The target is a nitroreductase family protein from Holdemania massiliensis. The site consists mostly of loops, rich in arginine, together with a short stretch of strand.

Target sequence: MSESTIKDLQTRRAIRRFQAKAPAAALLDTVLETGTYAPTGQGKQAPVIIAVQDPQLRAQLTRMNAEYATPGTDPYYGAPVIVLVLADSTVSTWVEDGSCVLCTMMQAAHAVGLGSVWIHRERQMFDSEEGKALLKAWGLSGNLRGVGALALGIPEGEAQQPKPRKADYILKL

Starting design, a helical minibinder of 81 residues: NEYERDPNMTRAERAELLGRIIQKLIQAGPEEFAALLADPEILKNFTPAEIEILKAAFELMQGDGDIQPEIDELLEEFRRQ

The two are predicted to dock like this:
């Protein structure tokens, strides 16, 4: 049991190629729920998880993110699910909290046979006027700011092998 | 073919094309990307500076996490020159 958990933690890699087929709803639900058990500062649970499967909304998010990237590329790799993590920015640990949620979901996705990769620029997206309008339309607080996202789906192809760990990664004193 | 050079392309247009090529190769996988970097008939369509960007992207795709910000920075630097 603990050996299987350690193996999953060490074998997870970024996945940037996905099947067009959406993941089974039960697997996605498992990933999302597991993310809510990430540690948060003082247990305040500052993060909010927003799973997006709707094609029109995925296209909108893709265009918004791509404004901060090289034109003509898809920052979410065509993934069938985009999982946004925002957090209440009035909580002092909000970025760390959201980052723990993202990492927890990445591990859960791998454990259930899905793949994911962390995506940047959600901060700029949801600080923008269009992003703020989305939050309002979703009935969410204006205090929420973007921490990051996952592109998530069923992997297509094999994960790459990790690079060697650096020799001085660990110092025991 | 999709790699043939258009000599009338602006530097900004070239950066966008390189970005699309890089993303396509990242999604095709490391074996296909490595094969491109080993094929002189394809490489003749790129300048030495562009080849260095392709090589940097190939190294970045071997890592974990989000690599797009670093790729975007390489392409922005290329665009400004």
């Amino acid at each position: 049991m603990s050996e299987s958990t350690i193996k999953d933690l060490q074998t997870r890699r970024a996945i940037r190629r996905f099947q067009a087929k959406a993941p089974a709803a039960a697997l996605l639900d498992t990933v999302l729920e597991t993310g809510t058990y990430a540690p948060t500062g003082q247990g305040k649970q500052a993060p909010v998880i927003i799973a997006v499967q709707d094609p029109q909304l995925r296209a909108q998010l893709t265009r918004m993110n791509a404004e901060y990237a090289t034109p003509g590329t898809d920052p979410y790799y065509g993934a069938p699910v985009i999982v946004l993590v925002l957090a209440d920015s009035t909580v002092s640990t909000w970025v760390e909290d959201g980052s723990c949620v993202l990492c927890t979901m990445m591990q859960a996705a791998h454990a259930v046979g899905l793949g994911s990769v962390w995506i940047h620029r959600e901060r700029q997206m949801f600080d923008s006027e269009e992003g703020k309008a989305l939050l309002k339309a979703w009935g969410l607080s204006g205090n929420l700011r973007g921490v990051g996202a996952l592109a998530l789906g069923i992997p297509e192809g094999e994960a790459q092998q990790p690079k060697p760990r650096k020799a001085d990664y660990i110092l025991k004193l | 073919n999709e790699y043939e050079r258009d000599p009338n392309m602006t530097r900004a247009e070239r950066a966008e094309l390189l970005g699309r090529i890089i993303q396509k190769l990242i999604q095709a996988g490391p074996e296909e990307f490595a094969a491109l970097l080993a094929d002189p008939e394809i490489l003749k369509n790129f300048t030495p500076a562009e080849i260095e960007i392709l090589k940097a992207a190939f190294e970045l795709m071997q890592g974990d996490g989000d690599i797009q910000p670093e790729i975007d920075e390489l392409l922005e630097e290329f665009r400004r020159q």

All structures, and all gains, losses and neutral effects described here, are computational estimates rather than measurements. Each variant carries mutations in the binder and is compared with the template, the best design up to that point.

## Variant 1: Glu32 and Met61

This variant has alanine in place of Glu32 and aspartate in place of Met61. Glu32, in helix 2, makes no lasting contact, while the Met61 backbone, in helix 4, hydrogen-bonds to target Arg16 and Gln160.

The predicted effect on binding is essentially nil, and the template stays. Asp61 adds a salt bridge to target Arg16 but loses the bond to Gln160, changes that may offset each other.

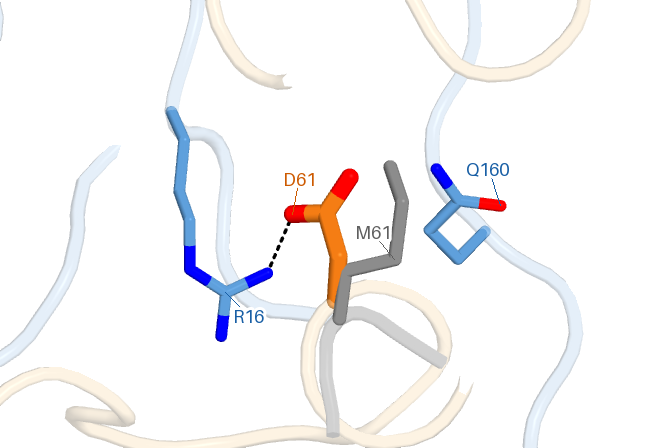
Aspartate (orange) in place of Met61 (gray), with target Arg16 and Gln160 (blue). These views use one predicted model apiece and draw its polar contacts as dashes; a bond that most other predictions lack is treated as absent in the text.

## Variant 2: Asp64 and Asp66

The binder's loop takes valine in place of Asp64 and isoleucine in place of Asp66. Asp64 forms salt bridges with target Arg12 and Arg13 and hydrogen-bonds to the Ala14 backbone. Asp66 lies against target Trp118, Ile119 and His120, hydrogen-bonding to the histidine's side chain and backbone.

In short, much worse binding is expected. The complex cannot be modelled reliably, but hydrophobic side chains presumably cannot replace these polar interactions.

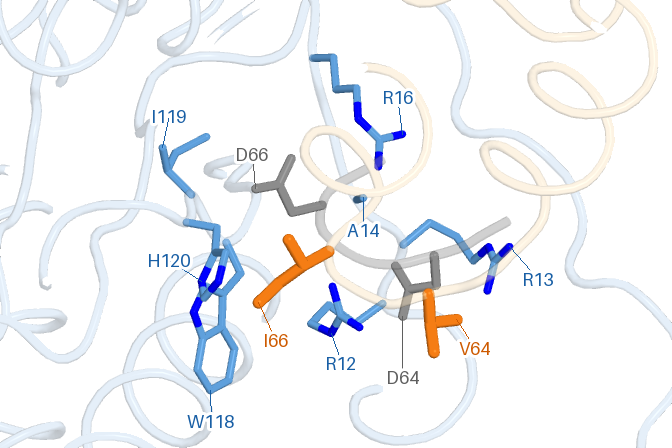
Valine in place of Asp64 and isoleucine in place of Asp66, with target Arg12, Arg13, Trp118 and His120.

## Variant 3: Arg20 and Gln27

Helix 1 receives glutamine in place of Arg20 and methionine in place of Gln27. Arg20 rests on target Gly72, and Gln27 lies against target Tyr77, with hydrogen bonds to it, Arg16 and Arg17.

The computed verdict is favorable, and this variant becomes the template. Met27 keeps the packing on target Tyr77 without those bonds, and Gln20 grazes target Thr70, Pro71 and Thr73. Binder Gln68 engages target Pro75, while binder Asp72 releases target Ala69 and Thr70. A flexible nonpolar chain may suit the tyrosine ring, though either mutation could be responsible.

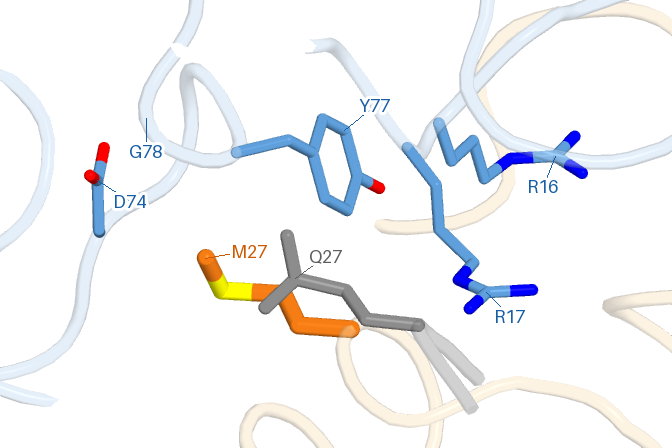
Methionine in place of Gln27, with target Arg16, Arg17 and Tyr77.

## Variant 4: Gln23 and Asp72

Here aspartate stands in place of Gln23 and phenylalanine in place of Asp72. Gln23 touches target Thr73 and hydrogen-bonds to the Asp74 backbone. Asp72, in helix 5, pairs with target Arg121.

Relative to the template, the result is a far poorer predicted binder. Asp23 keeps the glutamine's contacts, while Phe72 trades the salt bridge for packing on target Tyr68 and Ala69. Repulsion between Asp23 and target Asp74, or the ring's bulk, may be to blame.

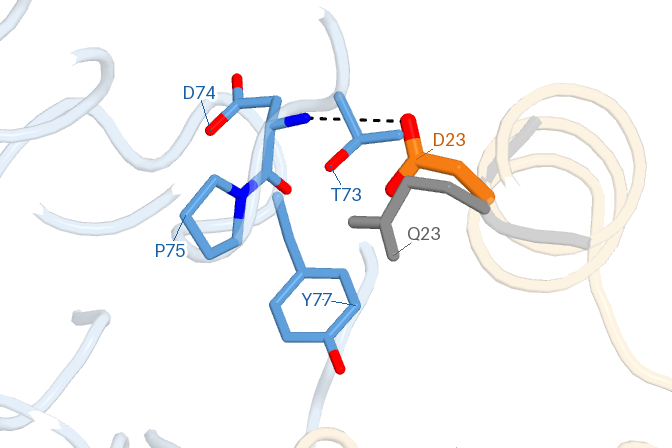
Aspartate in place of Gln23, with target Thr73 and Asp74.

## Variant 5: Gln20 and Leu75

The mutations are leucine in place of Gln20 and glutamine in place of Leu75, in helix 5. Both old residues brush target Thr70, and Gln20 also skims Pro71 and Thr73.

With these installed, the binder is expected to prove markedly inferior. Leu20 settles against target Thr70, Gly72 and Thr73, and Gln75 hydrogen-bonds to Thr70. These added contacts do not explain the loss.

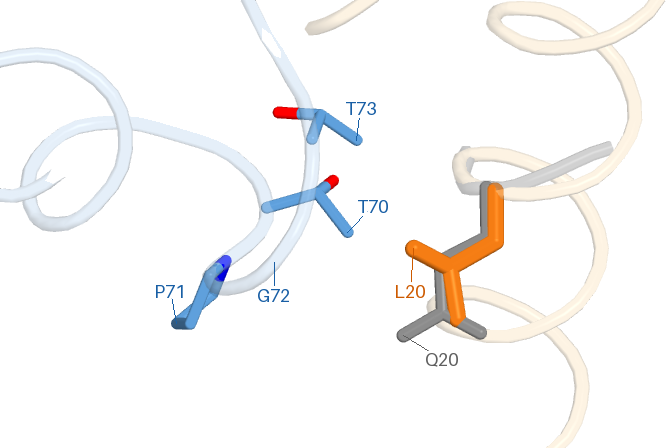
Leucine in place of Gln20, with target Thr70 through Thr73.

## Variant 6: Gly19 and Asp66

This variant puts leucine in place of Gly19 and tyrosine in place of Asp66. Gly19, in helix 1, scarcely reaches target Thr70 and Thr73, whereas Asp66 bonds to target His120 beside the strand.

The predicted verdict: binding is greatly worsened. No dependable bound arrangement emerges, possibly because one or both positions lack room for a larger side chain.

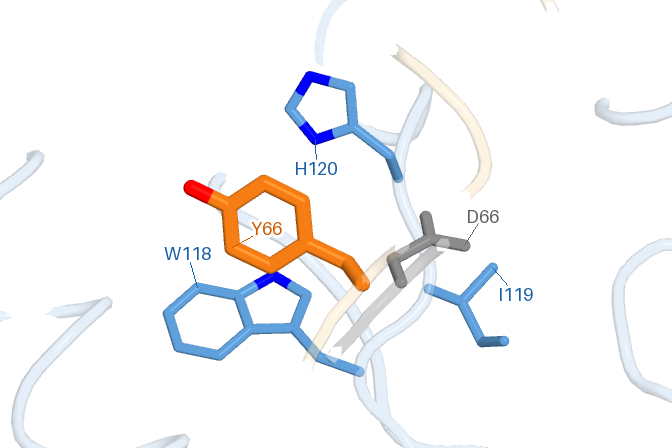
Tyrosine in place of Asp66, with target Trp118, Ile119 and His120.

## Variant 7: Glu16 and Gly65

Phenylalanine goes in place of Glu16 and tyrosine in place of Gly65. Glu16, in helix 1, lightly touches target Thr70 and Pro71, and the Gly65 backbone hydrogen-bonds to target Arg16.

What this does to modelled binding is reduce it sharply. Phe16 meets target Pro71, and Tyr65 keeps its backbone bond and leans on target Trp118. Binder Asp66 exchanges its packing on that tryptophan for a backbone bond and loses the target His120 side-chain bond, suggesting that the tyrosine displaces it.

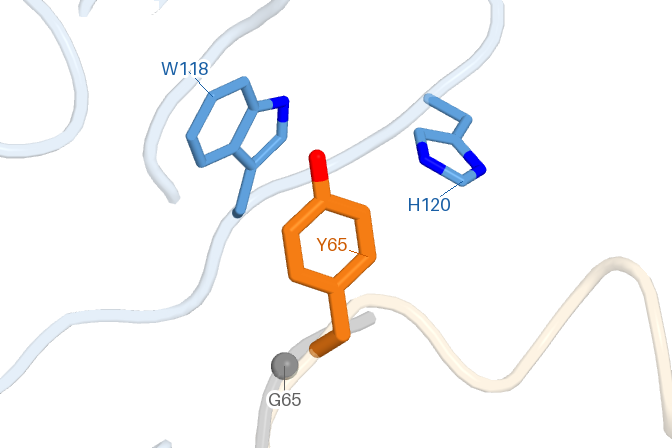
Tyrosine in place of Gly65, with target Trp118 and His120.

## Variant 8: Glu16 and Gln23

Helix 1 takes valine in place of Glu16 and asparagine in place of Gln23. Glu16 grazes target Thr70 and Pro71, and Gln23 contacts target Thr73 and the Asp74 backbone.

In short, better binding is predicted, and both mutations enter the template. Val16 rests on target Pro71, while Asn23 keeps the glutamine's contacts and adds packing on target Asp74. Binder Gln68 gains hydrogen bonds to target Tyr77 and Arg121. Together, the shorter side chains may seat the helix more snugly.

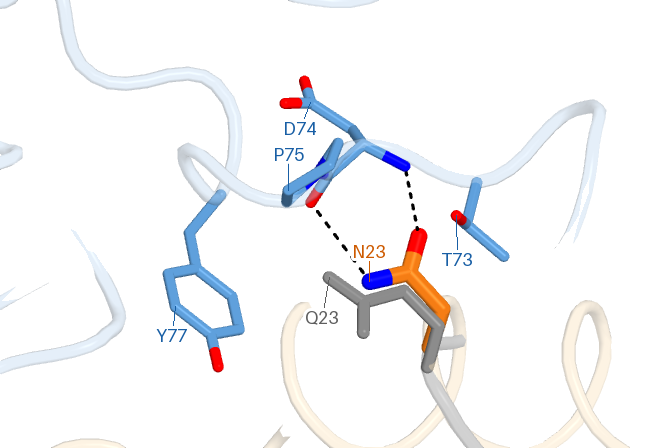
Asparagine in place of Gln23, with target Thr73 and Asp74.

## Variant 9: Asn23 and Gly63

This variant has threonine in place of Asn23 and alanine in place of Gly63. Asn23 engages target Thr73 and Asp74, and the loop backbone at Gly63 hydrogen-bonds to target Arg16.

The computed verdict on binding is unfavorable. Ala63 preserves its bond, but Thr23 touches only target Thr73. Threonine may be too short to reach the target Asp74 backbone, and alanine may also constrain the loop.

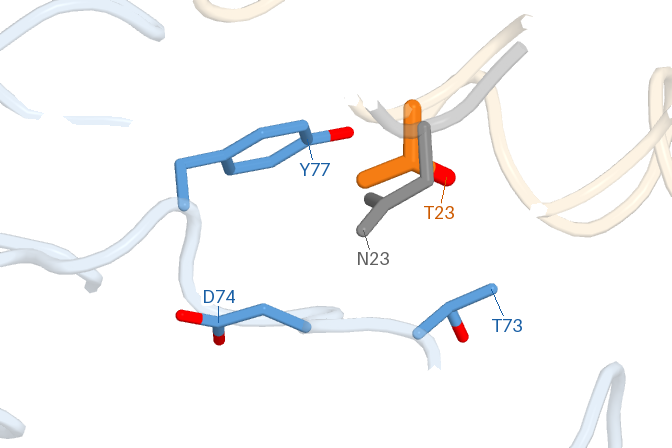
Threonine in place of Asn23, with target Thr73 and Asp74.

## Variant 10: Met27 and Gln62

The mutations are isoleucine in place of Met27 and tyrosine in place of Gln62. Met27 lies against target Asp74 and Tyr77, while Gln62, in helix 4, just reaches target Gln160.

They make a much poorer predicted binder than the template. Tyr62 packs against target Gln160, Ile27 retains only target Tyr77, and binder Gln68 loses its hydrogen bonds to target Pro75 and Tyr77. A branched side chain may fit this spot less well than methionine.

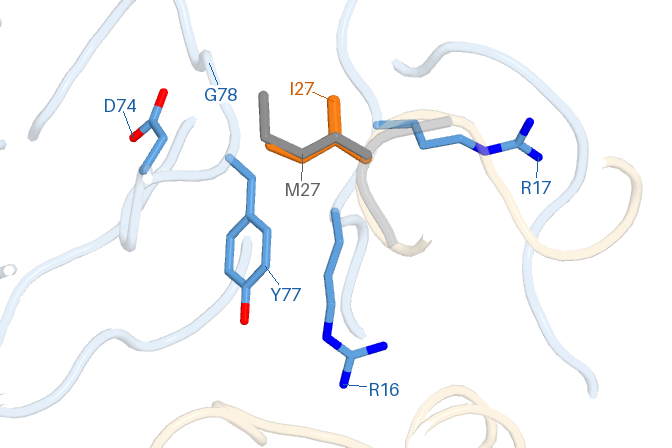
Isoleucine in place of Met27, with target Asp74 and Tyr77.

## Variant 11: Gln62 and Asp64

Glutamate goes in place of Gln62, which skims target Gln160, and lysine in place of Asp64, the partner of target Arg12 and Arg13.

So altered, the binder is expected to be inferior. The backbones of Glu62 and Lys64 bond to target Gln160 and Arg16, respectively, but the salt bridges vanish and neighbouring loop contacts rearrange. Lys64 also approaches target Lys163, so positive charge probably sits poorly in this basic patch.

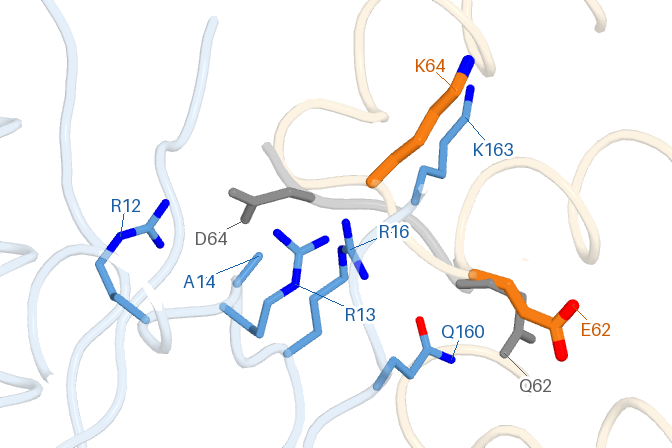
Glutamate in place of Gln62 and lysine in place of Asp64, with target Arg12, Arg13, Gln160 and Lys163.

## Variant 12: Met27 and Asp64

Here valine stands in place of Met27, which covers target Asp74 and Tyr77, and histidine in place of Asp64, which bridges target Arg12 and Arg13.

The modelled verdict: binding is severely worsened. Val27 keeps target Tyr77 and gains a backbone bond to Arg17, but leaves Asp74. His64 touches target Arg13 and Ala14 without salt bridges. Lost charge pairing and reduced packing may both contribute.

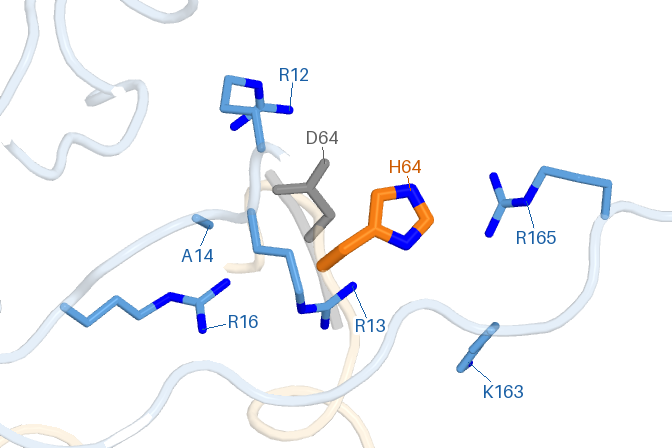
Histidine in place of Asp64, with target Arg12, Arg13 and Ala14.

## Variant 13: Gln68 and Asp72

Helix 5 receives methionine in place of Gln68 and leucine in place of Asp72. Gln68 hydrogen-bonds to target Pro75, Tyr77 and Arg121, and Asp72 pairs with the same arginine.

This does essentially nothing to predicted binding, and the template is kept. Met68 lies along target Arg121 and Leu72 against target Ala69. Binder Asp66 takes over the salt bridge to the arginine, which may help offset the lost polar contacts.

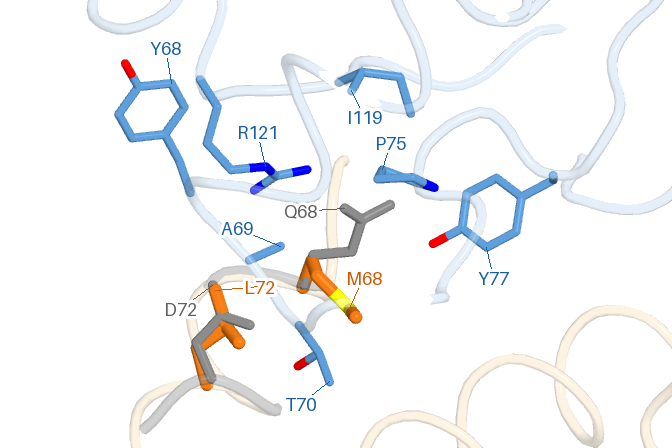
Methionine in place of Gln68 and leucine in place of Asp72, with target Ala69, Pro75, Tyr77 and Arg121.

## Variant 14: Lys55 and Gln62

Helix 4 takes glutamate in place of Lys55, which has no persistent target contact, and leucine in place of Gln62, which brushes target Gln160.

In short, no real change is expected, and neither mutation is carried forward. Glu55 stays out of contact, and Leu62 rests on target Gln160, apparently to little effect.

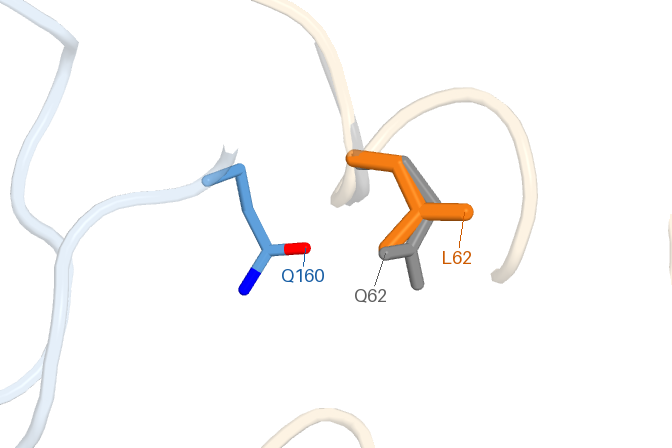
Leucine in place of Gln62, with target Gln160.

## Variant 15: Met27 and Ile67

This variant puts phenylalanine in place of Met27 and threonine in place of Ile67. Met27 contacts target Asp74 and Tyr77, and Ile67, in helix 5, leans on target Arg16.

The computed verdict is strongly unfavorable. Phe27 extends its contacts to target Gly78 and Arg17, while Thr67 leaves target Arg16 to hydrogen-bond with Tyr77. The rigid ring may fit poorly, or the isoleucine's nonpolar packing may be missed.

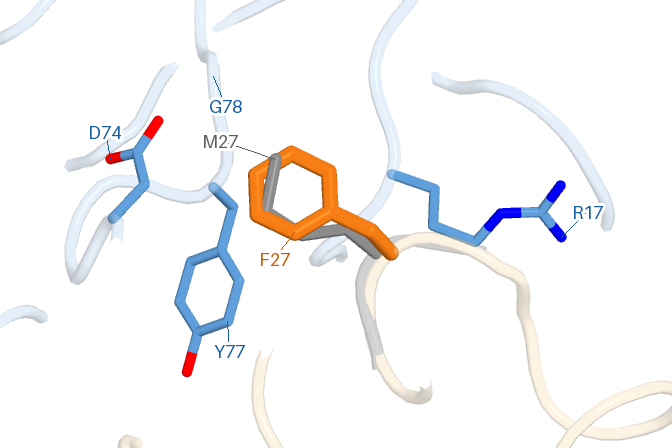
Phenylalanine in place of Met27, with target Arg17, Asp74, Tyr77 and Gly78.

## Variant 16: Asn23 and Leu75

Glutamine returns in place of Asn23, which engages target Thr73 and Asp74, and arginine goes in place of Leu75, which grazes target Thr70.

Relative to the template, this is predicted to be a far poorer binder. Gln23 keeps the asparagine's contacts and Arg75 hydrogen-bonds to target Thr70, but binder Ile26 and Gln68 lose hold of target Tyr77 and Pro75, respectively. The longer side chains may shift the helices.

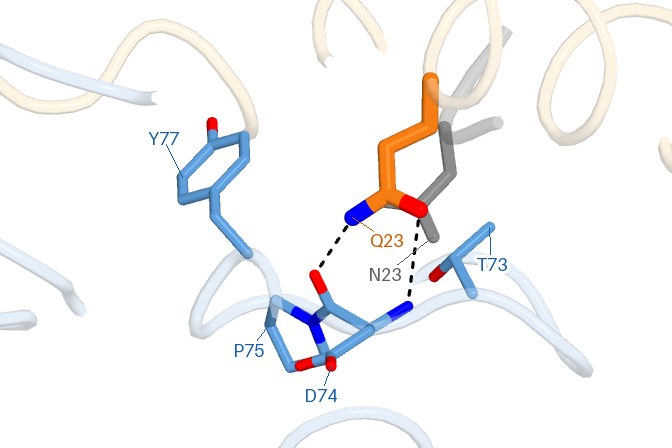
Glutamine in place of Asn23, with target Thr73 and Asp74.

## What the predictions favor

The best design is variant 8, predicted to bind far better than the start. It carries Val16, Gln20, Asn23 and Met27, all in helix 1.

Final sequence: NEYERDPNMTRAERAVLLGQIINKLIMAGPEEFAALLADPEILKNFTPAEIEILKAAFELMQGDGDIQPEIDELLEEFRRQ

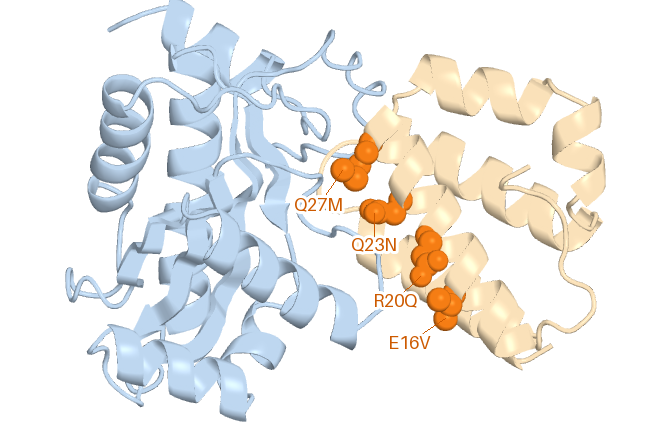
The final complex, with the target pale blue, the binder pale orange and side chains that differ from the start as orange spheres.

The predictions favor an acidic, glycine-rich binder loop. Asp64 pairs with target Arg12 and Arg13, Asp66 fits against target Trp118 and His120, and the backbones of Met61, Gly63 and Gly65 hold target Arg16, which binder Ile26 and Ile67 also contact. Along helix 1, they favor compact valine at 16 against target Pro71, neutral glutamine at 20 bonding to that proline's backbone, a short amide at 23 for target Asp74, and flexible methionine at 27 on target Tyr77.

Binder positions 32, 55, 61 and 62 tolerate some change, as do 68 and 72 together. Because mutations come in pairs, individual effects remain inferences. With that caveat, the predictions argue against removing either loop aspartate, adding bulk at glycines 19, 63 or 65, placing aspartate or threonine at 23, using branched or aromatic residues at 27, and making Ile67 or Leu75 polar.